# Binding a Greasy Helix Ringed by Charge: Design Review for an HxlR-type Domain

The target is the HTH hxlR-type domain-containing protein from Candidatus Verstraetearchaeota archaeon; domains of this family are typically DNA-binding transcription regulators. The site poses a mixed chemical problem. A nonpolar strip along the target's last helix wants to be covered by greasy side chains, but acidic and basic residues surround it, and nearby loops offer backbone groups that want hydrogen-bonding partners. A binder has to bury the strip without placing the wrong charge, or an unpaired polar group, against its rim.

Target sequence: MKVSKLVNNATIDILLFISEHGPVRHREISKLVKSRGTLSVVLRELLEDELIARYVDVRGSPVKTYYVVTEKGKHVAKKFVELKELLSS

The starting binder is a 70-residue minibinder whose second and third helices, with the loop between them, face the target.

Starting binder sequence: MSALARRNRAELLRVAEEEARKVSPSERGIFATIKSLILSSSRLGKLTEAEFQRSIEIIREIGAILRAPQ

Here is the predicted structure of the unmutated complex.
Amino acid sequence: MKVSKLVNNATIDILLFISEHGPVRHREISKLVKSRGTLSVVLRELLEDELIARYVDVRGSPVKTYYVVTEKGKHVAKKFVELKELLSS
Amino acid sequence: MSALARRNRAELLRVAEEEARKVSPSERGIFATIKSLILSSSRLGKLTEAEFQRSIEIIREIGAILRAPQ
Repeated sequence: MKVSKLVNNATIDILLFISEHGPVRHREISKLVKSRGTLSVVLRELLEDELIARYVDVRGSPVKTYYVVTEKGKHVAKKFVELKELLSS
Repeated sequence: MSALARRNRAELLRVAEEEARKVSPSERGIFATIKSLILSSSRLGKLTEAEFQRSIEIIREIGAILRAPQ
């Protein structure tokens, strides 16, 4: 998945990454974004919009935070890919 | 840029901006990515009328999904 330069379009690129590779650990997503502040804002926005969901696996030490795409998020991601195919091929 | 490419670019951007105004501030990043895709597209002058209309429809569908109840 292409990761944006994080200026104009980090939100959809992170959504697409989670959609393609989910469930993903927080630390995997953090490798895509140079700014921890930007990552925090994007993840909060995606969670608020219900495009992704977060869960914590407490069975291990340390506990692990995972992100998955929701059904709403899958639909948005699918439509964006279709649009990209029309405009980029 | 051809006249067709300029028309398609302008209308796609207009629809993306219209949809961005209908969503929450947190959701506007999605439309910023869509605008970037439009601005970088080399196919704007090559779209069939059906492809152009489908592109408009997709942008509106994304807005509708974002506005849908949880």

Nothing here was measured in a laboratory: the structures are a prediction model's output, and each effect was called from that model's own score for the interface. Each mutant was built on the parent, meaning the best design so far, and became the new parent only if it was predicted to bind better.

In the starting model, binder Leu37 lies at the center, against target Phe80, Leu83, Lys84 and Leu87. Ile30, Thr33 and Ile34 extend that nonpolar face along helix 2, and Ile58 adds to it from helix 3. Around the edge, binder Arg54 pairs with target Glu82 and binder Glu61 with target Lys79.

## Lysine in place of Leu12, Leu47 and Glu51

In the parent, Leu47 in the loop packed against target Leu87, which Leu12 in helix 1 only grazed. Glu51, in helix 3, lay against target Leu86. The mutant carrying all three lysines was predicted to bind far more weakly than the parent, which was kept. Lys12 and Lys47 had no steady partner on the target, while Lys51 stayed on Leu86 and gained a hydrogen bond to the backbone of Ser89. The whole pose also shifted. A likely reason is that charged lysines are poor substitutes for leucines beside a nonpolar residue, though the three replacements were not separated.

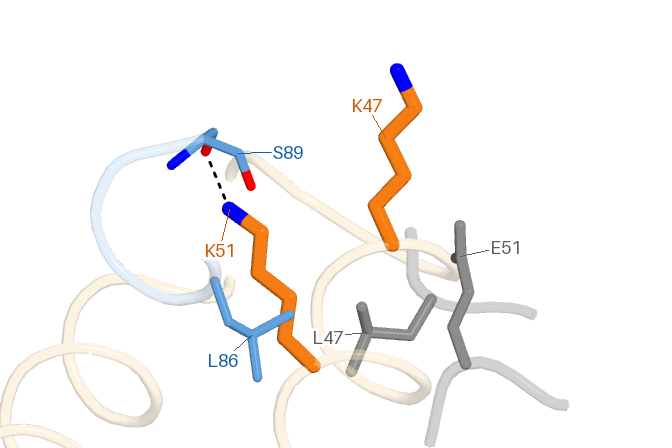
Lysine in place of Glu51 and Leu47, with the old binder laid onto the new pose, near target Leu86 and Ser89 (old side chains gray, new ones orange, target residues blue). Only one of the repeated predictions is pictured each time, with dashes for its possible hydrogen bonds; the text goes by what most predictions agree on, which may be fewer bonds.

## Tryptophan in place of Ser26, serine in place of Ile30 and Thr33

All three positions are in helix 2. Ser26 packed on target Glu45 and hydrogen-bonded to Asp49, Ile30 covered target Ile12, and Thr33 touched target Ile12 and Phe80. For binding to the target, this trio was predicted to be detrimental, and the parent stayed. Trp26 merely brushed Asp49, Ser30 grazed Thr11, and Ser33 made only light contact with Asn8 and Asn9. Binder Leu37 also lost its contact with Phe80. The mutant probably suffered from giving up both a polar contact and nonpolar cover, but the shares cannot be divided.

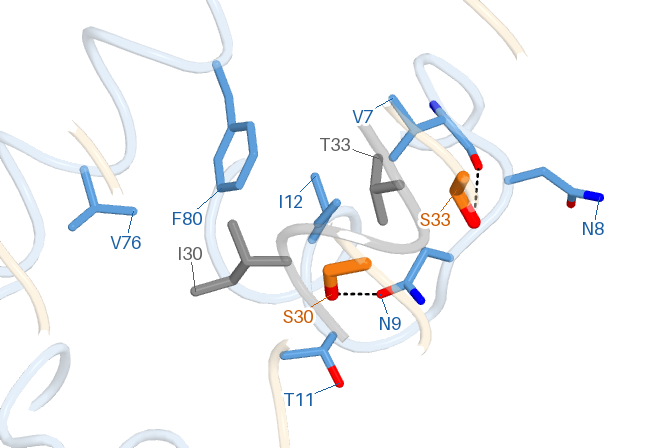
Serine in place of Thr33 and Ile30, near target Val7, Asn8, Asn9, Thr11, Ile12, Val76 and Phe80.

## Aspartate in place of Ile30, alanine in place of Glu51 and Ile58

Ile30 again started on target Ile12, and Glu51 on target Leu86. Ile58, in helix 3, packed against target Lys79, Glu82 and Leu83. The predicted classification of this triple mutant was affinity-reducing, so the parent was retained. Asp30 reached Phe80 but sat near Asp49, a like charge. Ala51 and Ala58 kept only faint contact with their old neighbors. Lost nonpolar surface and the added acid are both plausible causes.

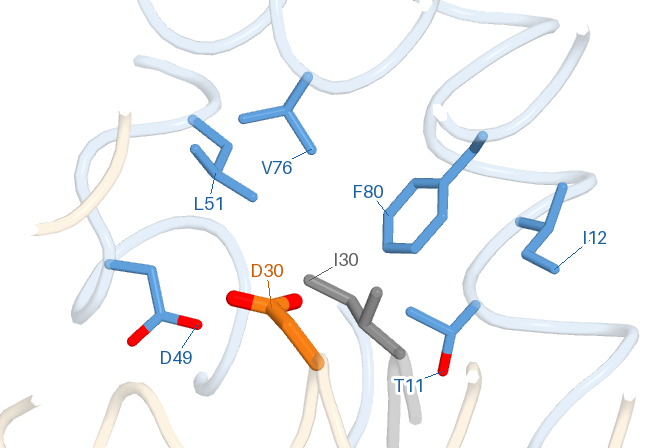
Aspartate in place of Ile30, near target Thr11, Ile12, Asp49, Leu51, Val76 and Phe80.

## Aspartate in place of Ala32

Ala32 is in helix 2 and had no steady contact with the target. All told, the Asp32 mutant was predicted to bind the target about as well as the parent, which was not replaced. The new side chain only skimmed target Asn8. So slight a contact probably explains the small effect.

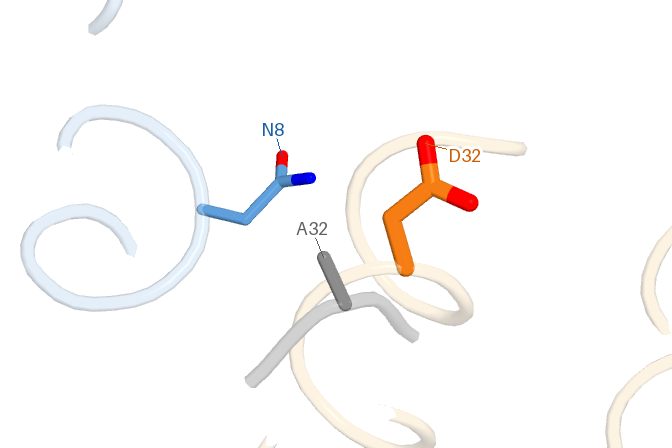
Aspartate in place of Ala32, near target Asn8.

## Serine in place of Thr33

Here the Thr33 replacement was made alone. The threonine packed on target Ile12 and Phe80. The Ser33 mutant's affinity was estimated to be higher than that of the parent, and it became the new parent. Ser33 kept both contacts, and binder Ile30 now also reached target Val76. The smaller side chain may let the helix sit slightly better, although the contacts explain the gain only in part. The result also suggests that Ser33 was not what hurt the earlier triple mutant.

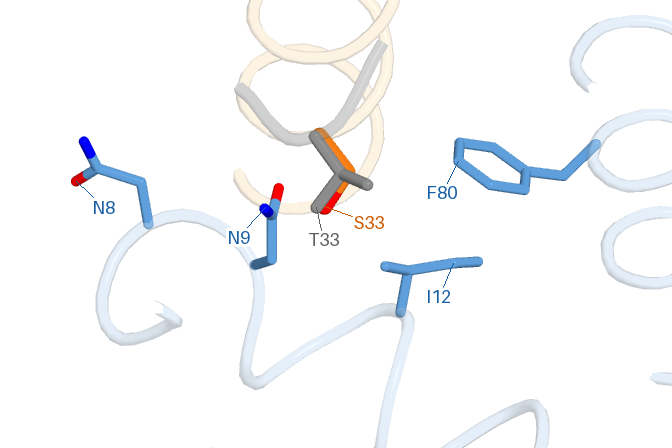
Serine in place of Thr33, near target Asn8, Asn9, Ile12 and Phe80.

## Arginine in place of Glu27

Glu27, in helix 2, packed against target Asp49 despite their matching negative charges. The Arg27 mutant was predicted to bind about as strongly as the parent, which therefore stayed. Arg27 formed a salt bridge with Asp49 and a hydrogen bond to the backbone of Glu48. Meanwhile, binder Ser26 gave up its hydrogen bond to Asp49 and its packing on Glu45 for a hydrogen bond to Glu48. The better charge match may have been offset by those neighboring losses.

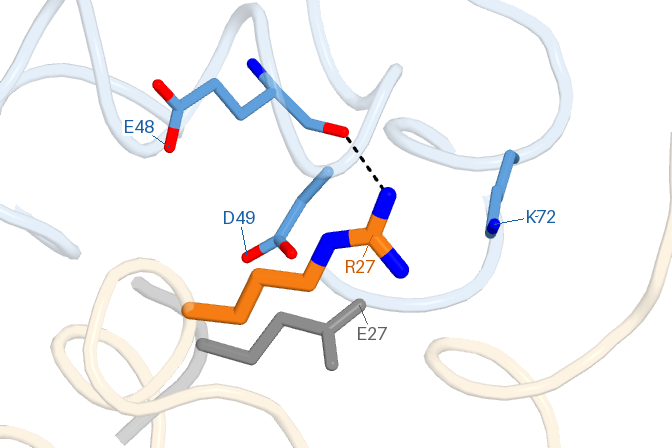
Arginine in place of Glu27, near target Glu48, Asp49 and Lys72.

## Lysine in place of Leu13 and Ser36, serine in place of Glu27

Leu13, in helix 1, had no steady target contact, Glu27 still faced the like charge of Asp49, and Ser36 in helix 2 lightly touched target Asn9. For binding to the target, the combination was predicted to be beneficial, and this mutant became the parent. Ser27 hydrogen-bonded to Asp49 through both backbone and side chain. Lys36 packed on Asn9 and hydrogen-bonded to the backbone of Asn8, while Ser33 gained hydrogen bonds to Asn9. Lys13 still touched nothing steadily. Better polar pairing is the likely reason, but the replacements were not tested singly.

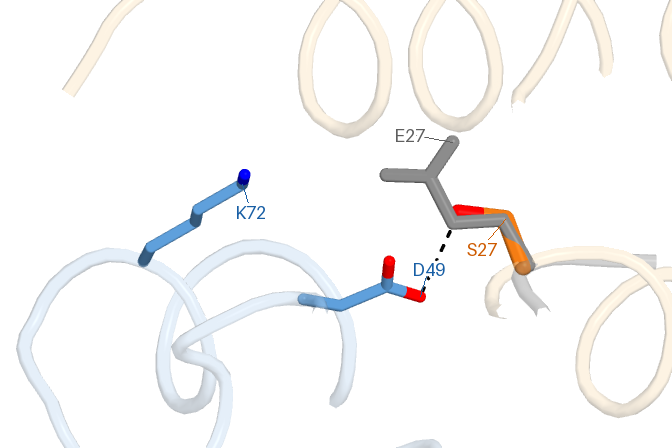
Serine in place of Glu27, near target Asp49 and Lys72.

## Arginine in place of Lys36 and Leu47, alanine in place of Ile59

Lys36 held the Asn8 backbone and packed on Asn9, Leu47 packed on target Leu87, and Ile59 in helix 3 grazed target Leu83. The predicted classification of this mutant was affinity-reducing, and the parent was kept. Arg36 hydrogen-bonded to Asn9 instead. Arg47 left Leu87 for Ser89 and took over the hydrogen bond to the Leu86 backbone that binder Arg43 had made. Ala59 touched nothing steadily. Lost nonpolar contact may be to blame, with no single replacement isolated.

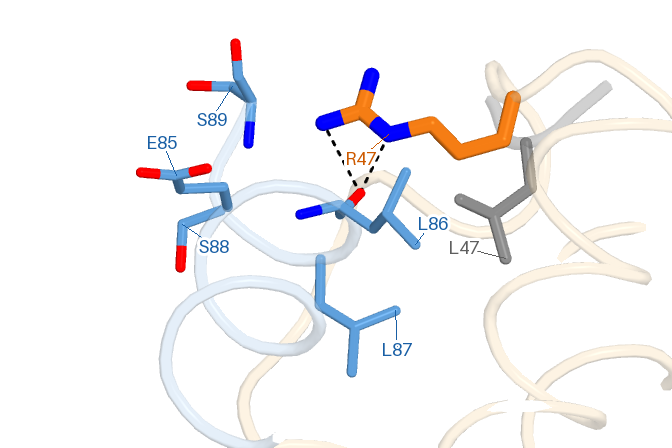
Arginine in place of Leu47, near target Glu85, Leu86, Leu87, Ser88 and Ser89.

## Glutamate in place of Gln70

Gln70, at the binder's C-terminal end, packed on target Glu50. All told, the Glu70 mutant was predicted to bind the target about as well as the parent, which remained in place. Glu70 kept the contact even though it set two negative charges near each other. The repulsion may be weak at this edge.

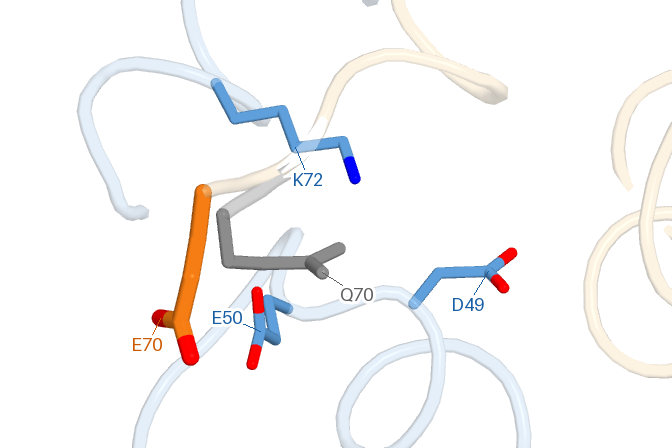
Glutamate in place of Gln70, near target Asp49, Glu50 and Lys72.

## Alanine in place of Ser24, phenylalanine in place of Leu37, methionine in place of Ile65

Ser24, in a loop, brushed target Asp49. Leu37 covered Phe80, Leu83, Lys84 and Leu87, and Ile65 in helix 3 packed on target Lys72, His75 and Val76. This mutant's affinity was estimated to be lower than that of the parent, which stayed. Phe37 lost Leu83, Met65 exchanged Lys72 for Lys79, and Ala24 lost its contact. Binder Ser33 also dropped its hydrogen bond to the Ile12 backbone. The larger aromatic ring may fit the strip less well, but the trio leaves this open.

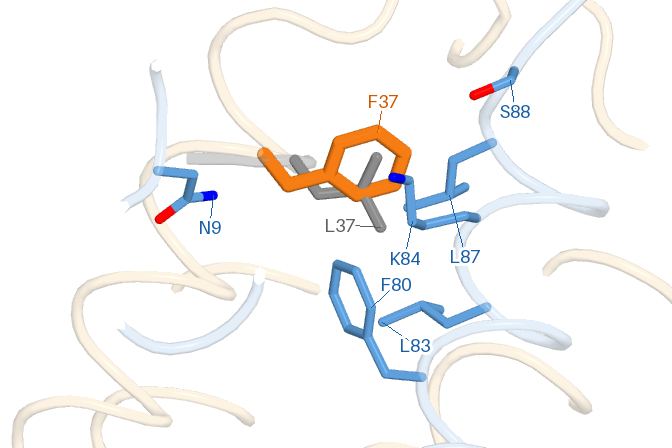
Phenylalanine in place of Leu37, near target Asn9, Phe80, Leu83, Lys84, Leu87 and Ser88.

## Tyrosine in place of Ser42, phenylalanine in place of Ile62, glutamate in place of Gln70

Ser42, in the loop, grazed target Leu87 and Ser89. Ile62, in helix 3, packed on target Lys79, and Gln70 on Glu50. The triple mutant was predicted to bind far more weakly than the parent, which was retained. Phe62 gained Val76 and Phe80, but Tyr42 and Glu70 had no steady contact. The pose shifted, and binder Ser33 lost its backbone hydrogen bond to Asn9. Added bulk may have forced the shift. Glu70 alone had looked harmless, so it is an unlikely sole cause.

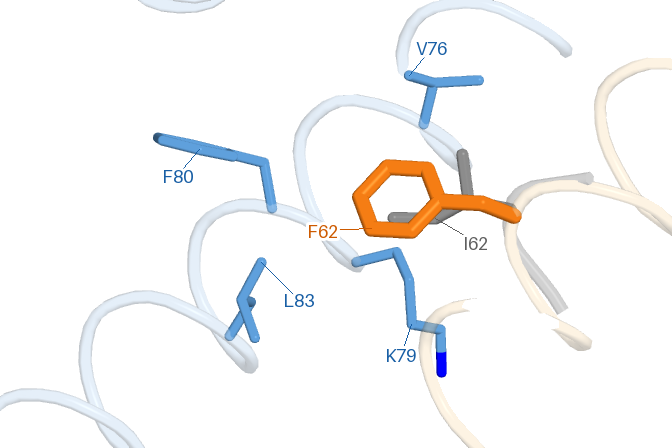
Phenylalanine in place of Ile62, near target Val76, Lys79, Phe80 and Leu83.

## Glutamine in place of Gly29

Gly29, in helix 2, lightly touched target Thr11 and Glu45. For binding to the target, the replacement was predicted to be roughly neutral, and the parent stayed. Gln29 packed more firmly on both residues, but binder Ser26 lost Glu48 and Ile30 lost Thr11. Gains and losses may simply have balanced.

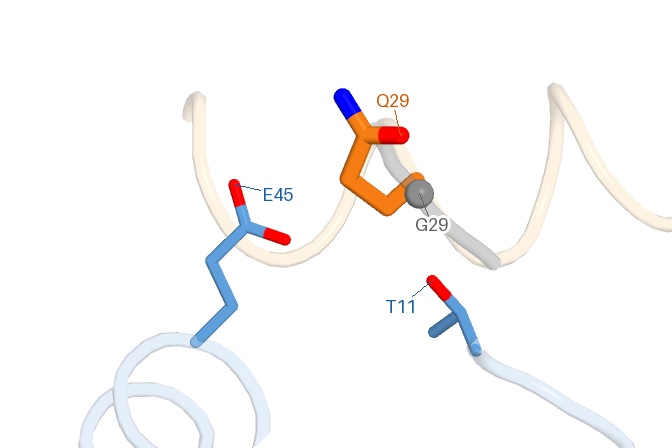
Glutamine in place of Gly29, near target Thr11 and Glu45.

## Valine in place of Arg43

Arg43, in the loop, hydrogen-bonded to the backbone of target Leu86 and packed on Leu87, Ser88 and Ser89. The predicted classification of the Val43 mutant was affinity-neutral, and the parent was not replaced. Valine lost the hydrogen bond but kept all the packing, which may be why so little changed.

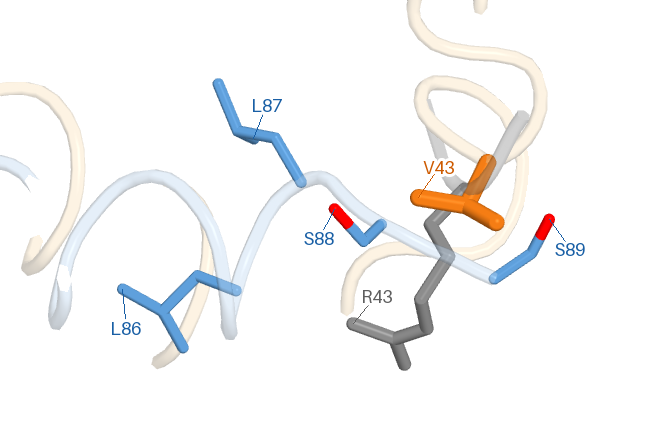
Valine in place of Arg43, near target Leu86, Leu87, Ser88 and Ser89.

## Tryptophan in place of Ser33

Ser33 now hydrogen-bonded to target Asn9 and to the backbone of Ile12, on which it also packed. All told, the Trp33 mutant was predicted to bind the target more weakly, so the parent stayed. Trp33 spread over Asn8, Asn9, Ile12 and Phe80, but those hydrogen bonds were gone. Its extra contact probably did not repay the lost polar pairing.

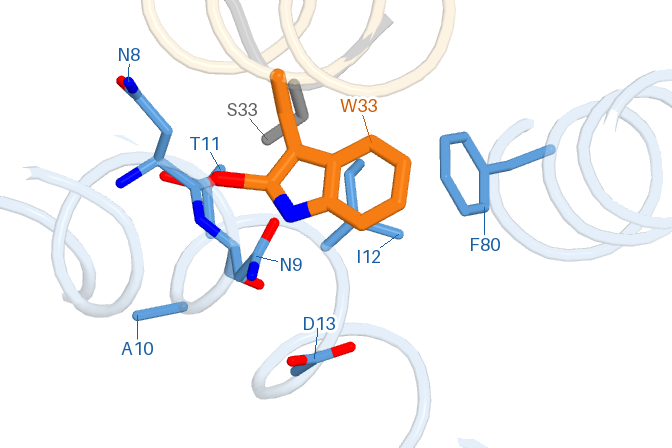
Tryptophan in place of Ser33, near target Asn8, Asn9, Ala10, Thr11, Ile12, Asp13 and Phe80.

## Threonine in place of Ser26, asparagine in place of Leu37, phenylalanine in place of Ala68

Ser26 packed on target Glu48 and hydrogen-bonded to Asp49, Leu37 held its four-residue nonpolar contact, and Ala68 near the C-terminus brushed target Lys72. This mutant's affinity was estimated to be lower than that of the parent, which was kept. Thr26 preserved its old contacts and added Glu45, and Phe68 made a backbone hydrogen bond to Lys72. Asn37, however, kept only Phe80. Placing a polar side chain on the greasy strip is the likeliest fault, though it was not isolated.

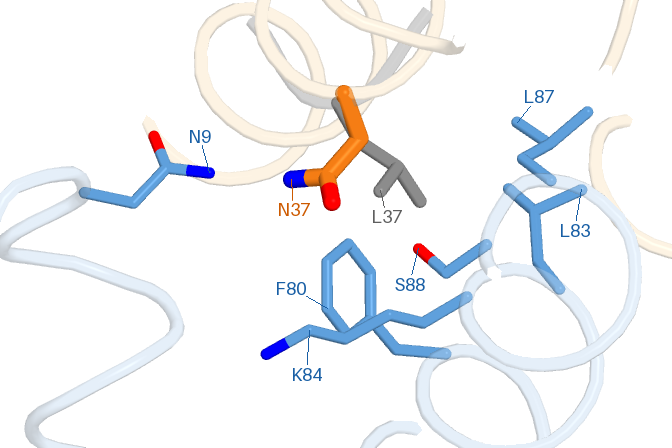
Asparagine in place of Leu37, near target Asn9, Phe80, Leu83, Lys84, Leu87 and Ser88.

## Asparagine in place of Ser27, aspartate in place of Leu37 and Ile58

Ser27 hydrogen-bonded to target Asp49, Leu37 covered the central strip, and Ile58 packed on Lys79, Glu82 and Leu83. The mutant was predicted to bind far more weakly than the parent, which stayed. Asn27 kept its hydrogen bonds. Asp37 left the strip entirely for a hydrogen bond to Asn9, and Asp58 kept Leu83 but sat near the like charge of Glu82. Two acids in place of nonpolar side chains probably account for much of the loss.

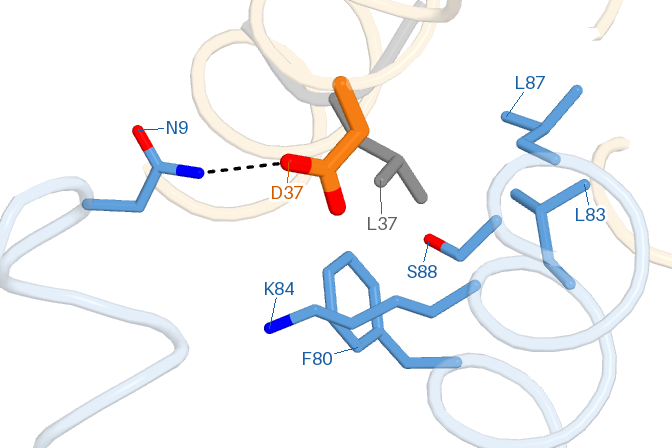
Aspartate in place of Leu37, near target Asn9, Phe80, Leu83, Lys84, Leu87 and Ser88.

## Glutamate in place of Ile34, tryptophan in place of Arg54, asparagine in place of Ile58

Ile34 packed on target Phe80, Arg54 in helix 3 paired with Glu82 and packed on Leu86, and Ile58 held its usual three neighbors. For binding to the target, the set was predicted to be detrimental, and the parent remained. Glu34 touched Phe80 and Leu83, Trp54 kept Leu86 but lost the salt bridge, and Asn58 kept only Leu83. Lost charge pairing and nonpolar cover may both contribute.

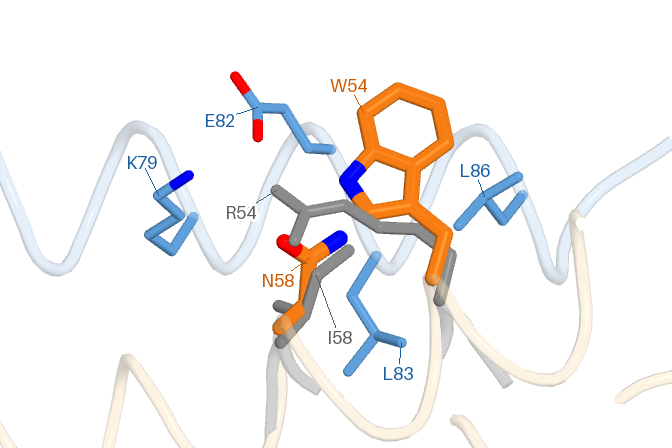
Asparagine in place of Ile58 and tryptophan in place of Arg54, near target Lys79, Glu82, Leu83 and Leu86.

## The best design

The best design carries Lys13, Ser27, Ser33 and Lys36, and was predicted to bind far more strongly than the starting binder, with a confidently modelled interface.

Final binder sequence: MSALARRNRAELKRVAEEEARKVSPSSRGIFASIKKLILSSSRLGKLTEAEFQRSIEIIREIGAILRAPQ

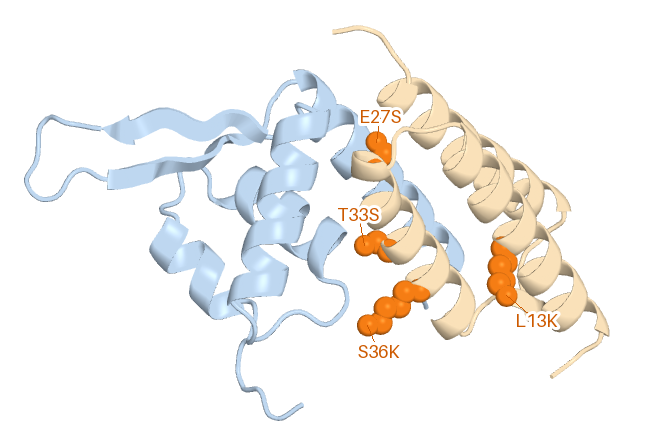
The whole final complex, with the target pale blue, the binder pale orange, and the side chains that differ from the start shown as orange spheres.

## What this target wants from a binder

The predictions favor a nonpolar core with small, well-paired polar groups beside it. Leu37 is the centerpiece, over target Phe80, Leu83, Lys84 and Leu87. Phenylalanine, asparagine and aspartate there all appeared in weaker mutants, though always with other replacements. Ile58 and Ile30 carry similar, equally unisolated warnings against polar or acidic side chains, and alanine at position 58 also came in a weaker mutant. Leu47 is best left nonpolar on present evidence, since lysine and arginine there both came in weaker combinations.

Position 33 gives the clearest lesson, because it was tested alone: serine was favored over both threonine and tryptophan. Facing target Asp49, position 27 seems to suit a side chain that can hydrogen-bond without negative charge. Arginine alone was neutral, however, and serine improved matters only in company. Lys36, which reaches the Asn8 backbone, shares that uncertainty.

Positions 29, 32, 43 and 70 tolerated the single replacements tried, so they offer room for other needs. The patterns to avoid are acids near target Asp49 or Glu82, charge on the central strip, and bulk that costs Ser33 its hydrogen bonds. Testing the grouped replacements one at a time would show which of these cautions hold.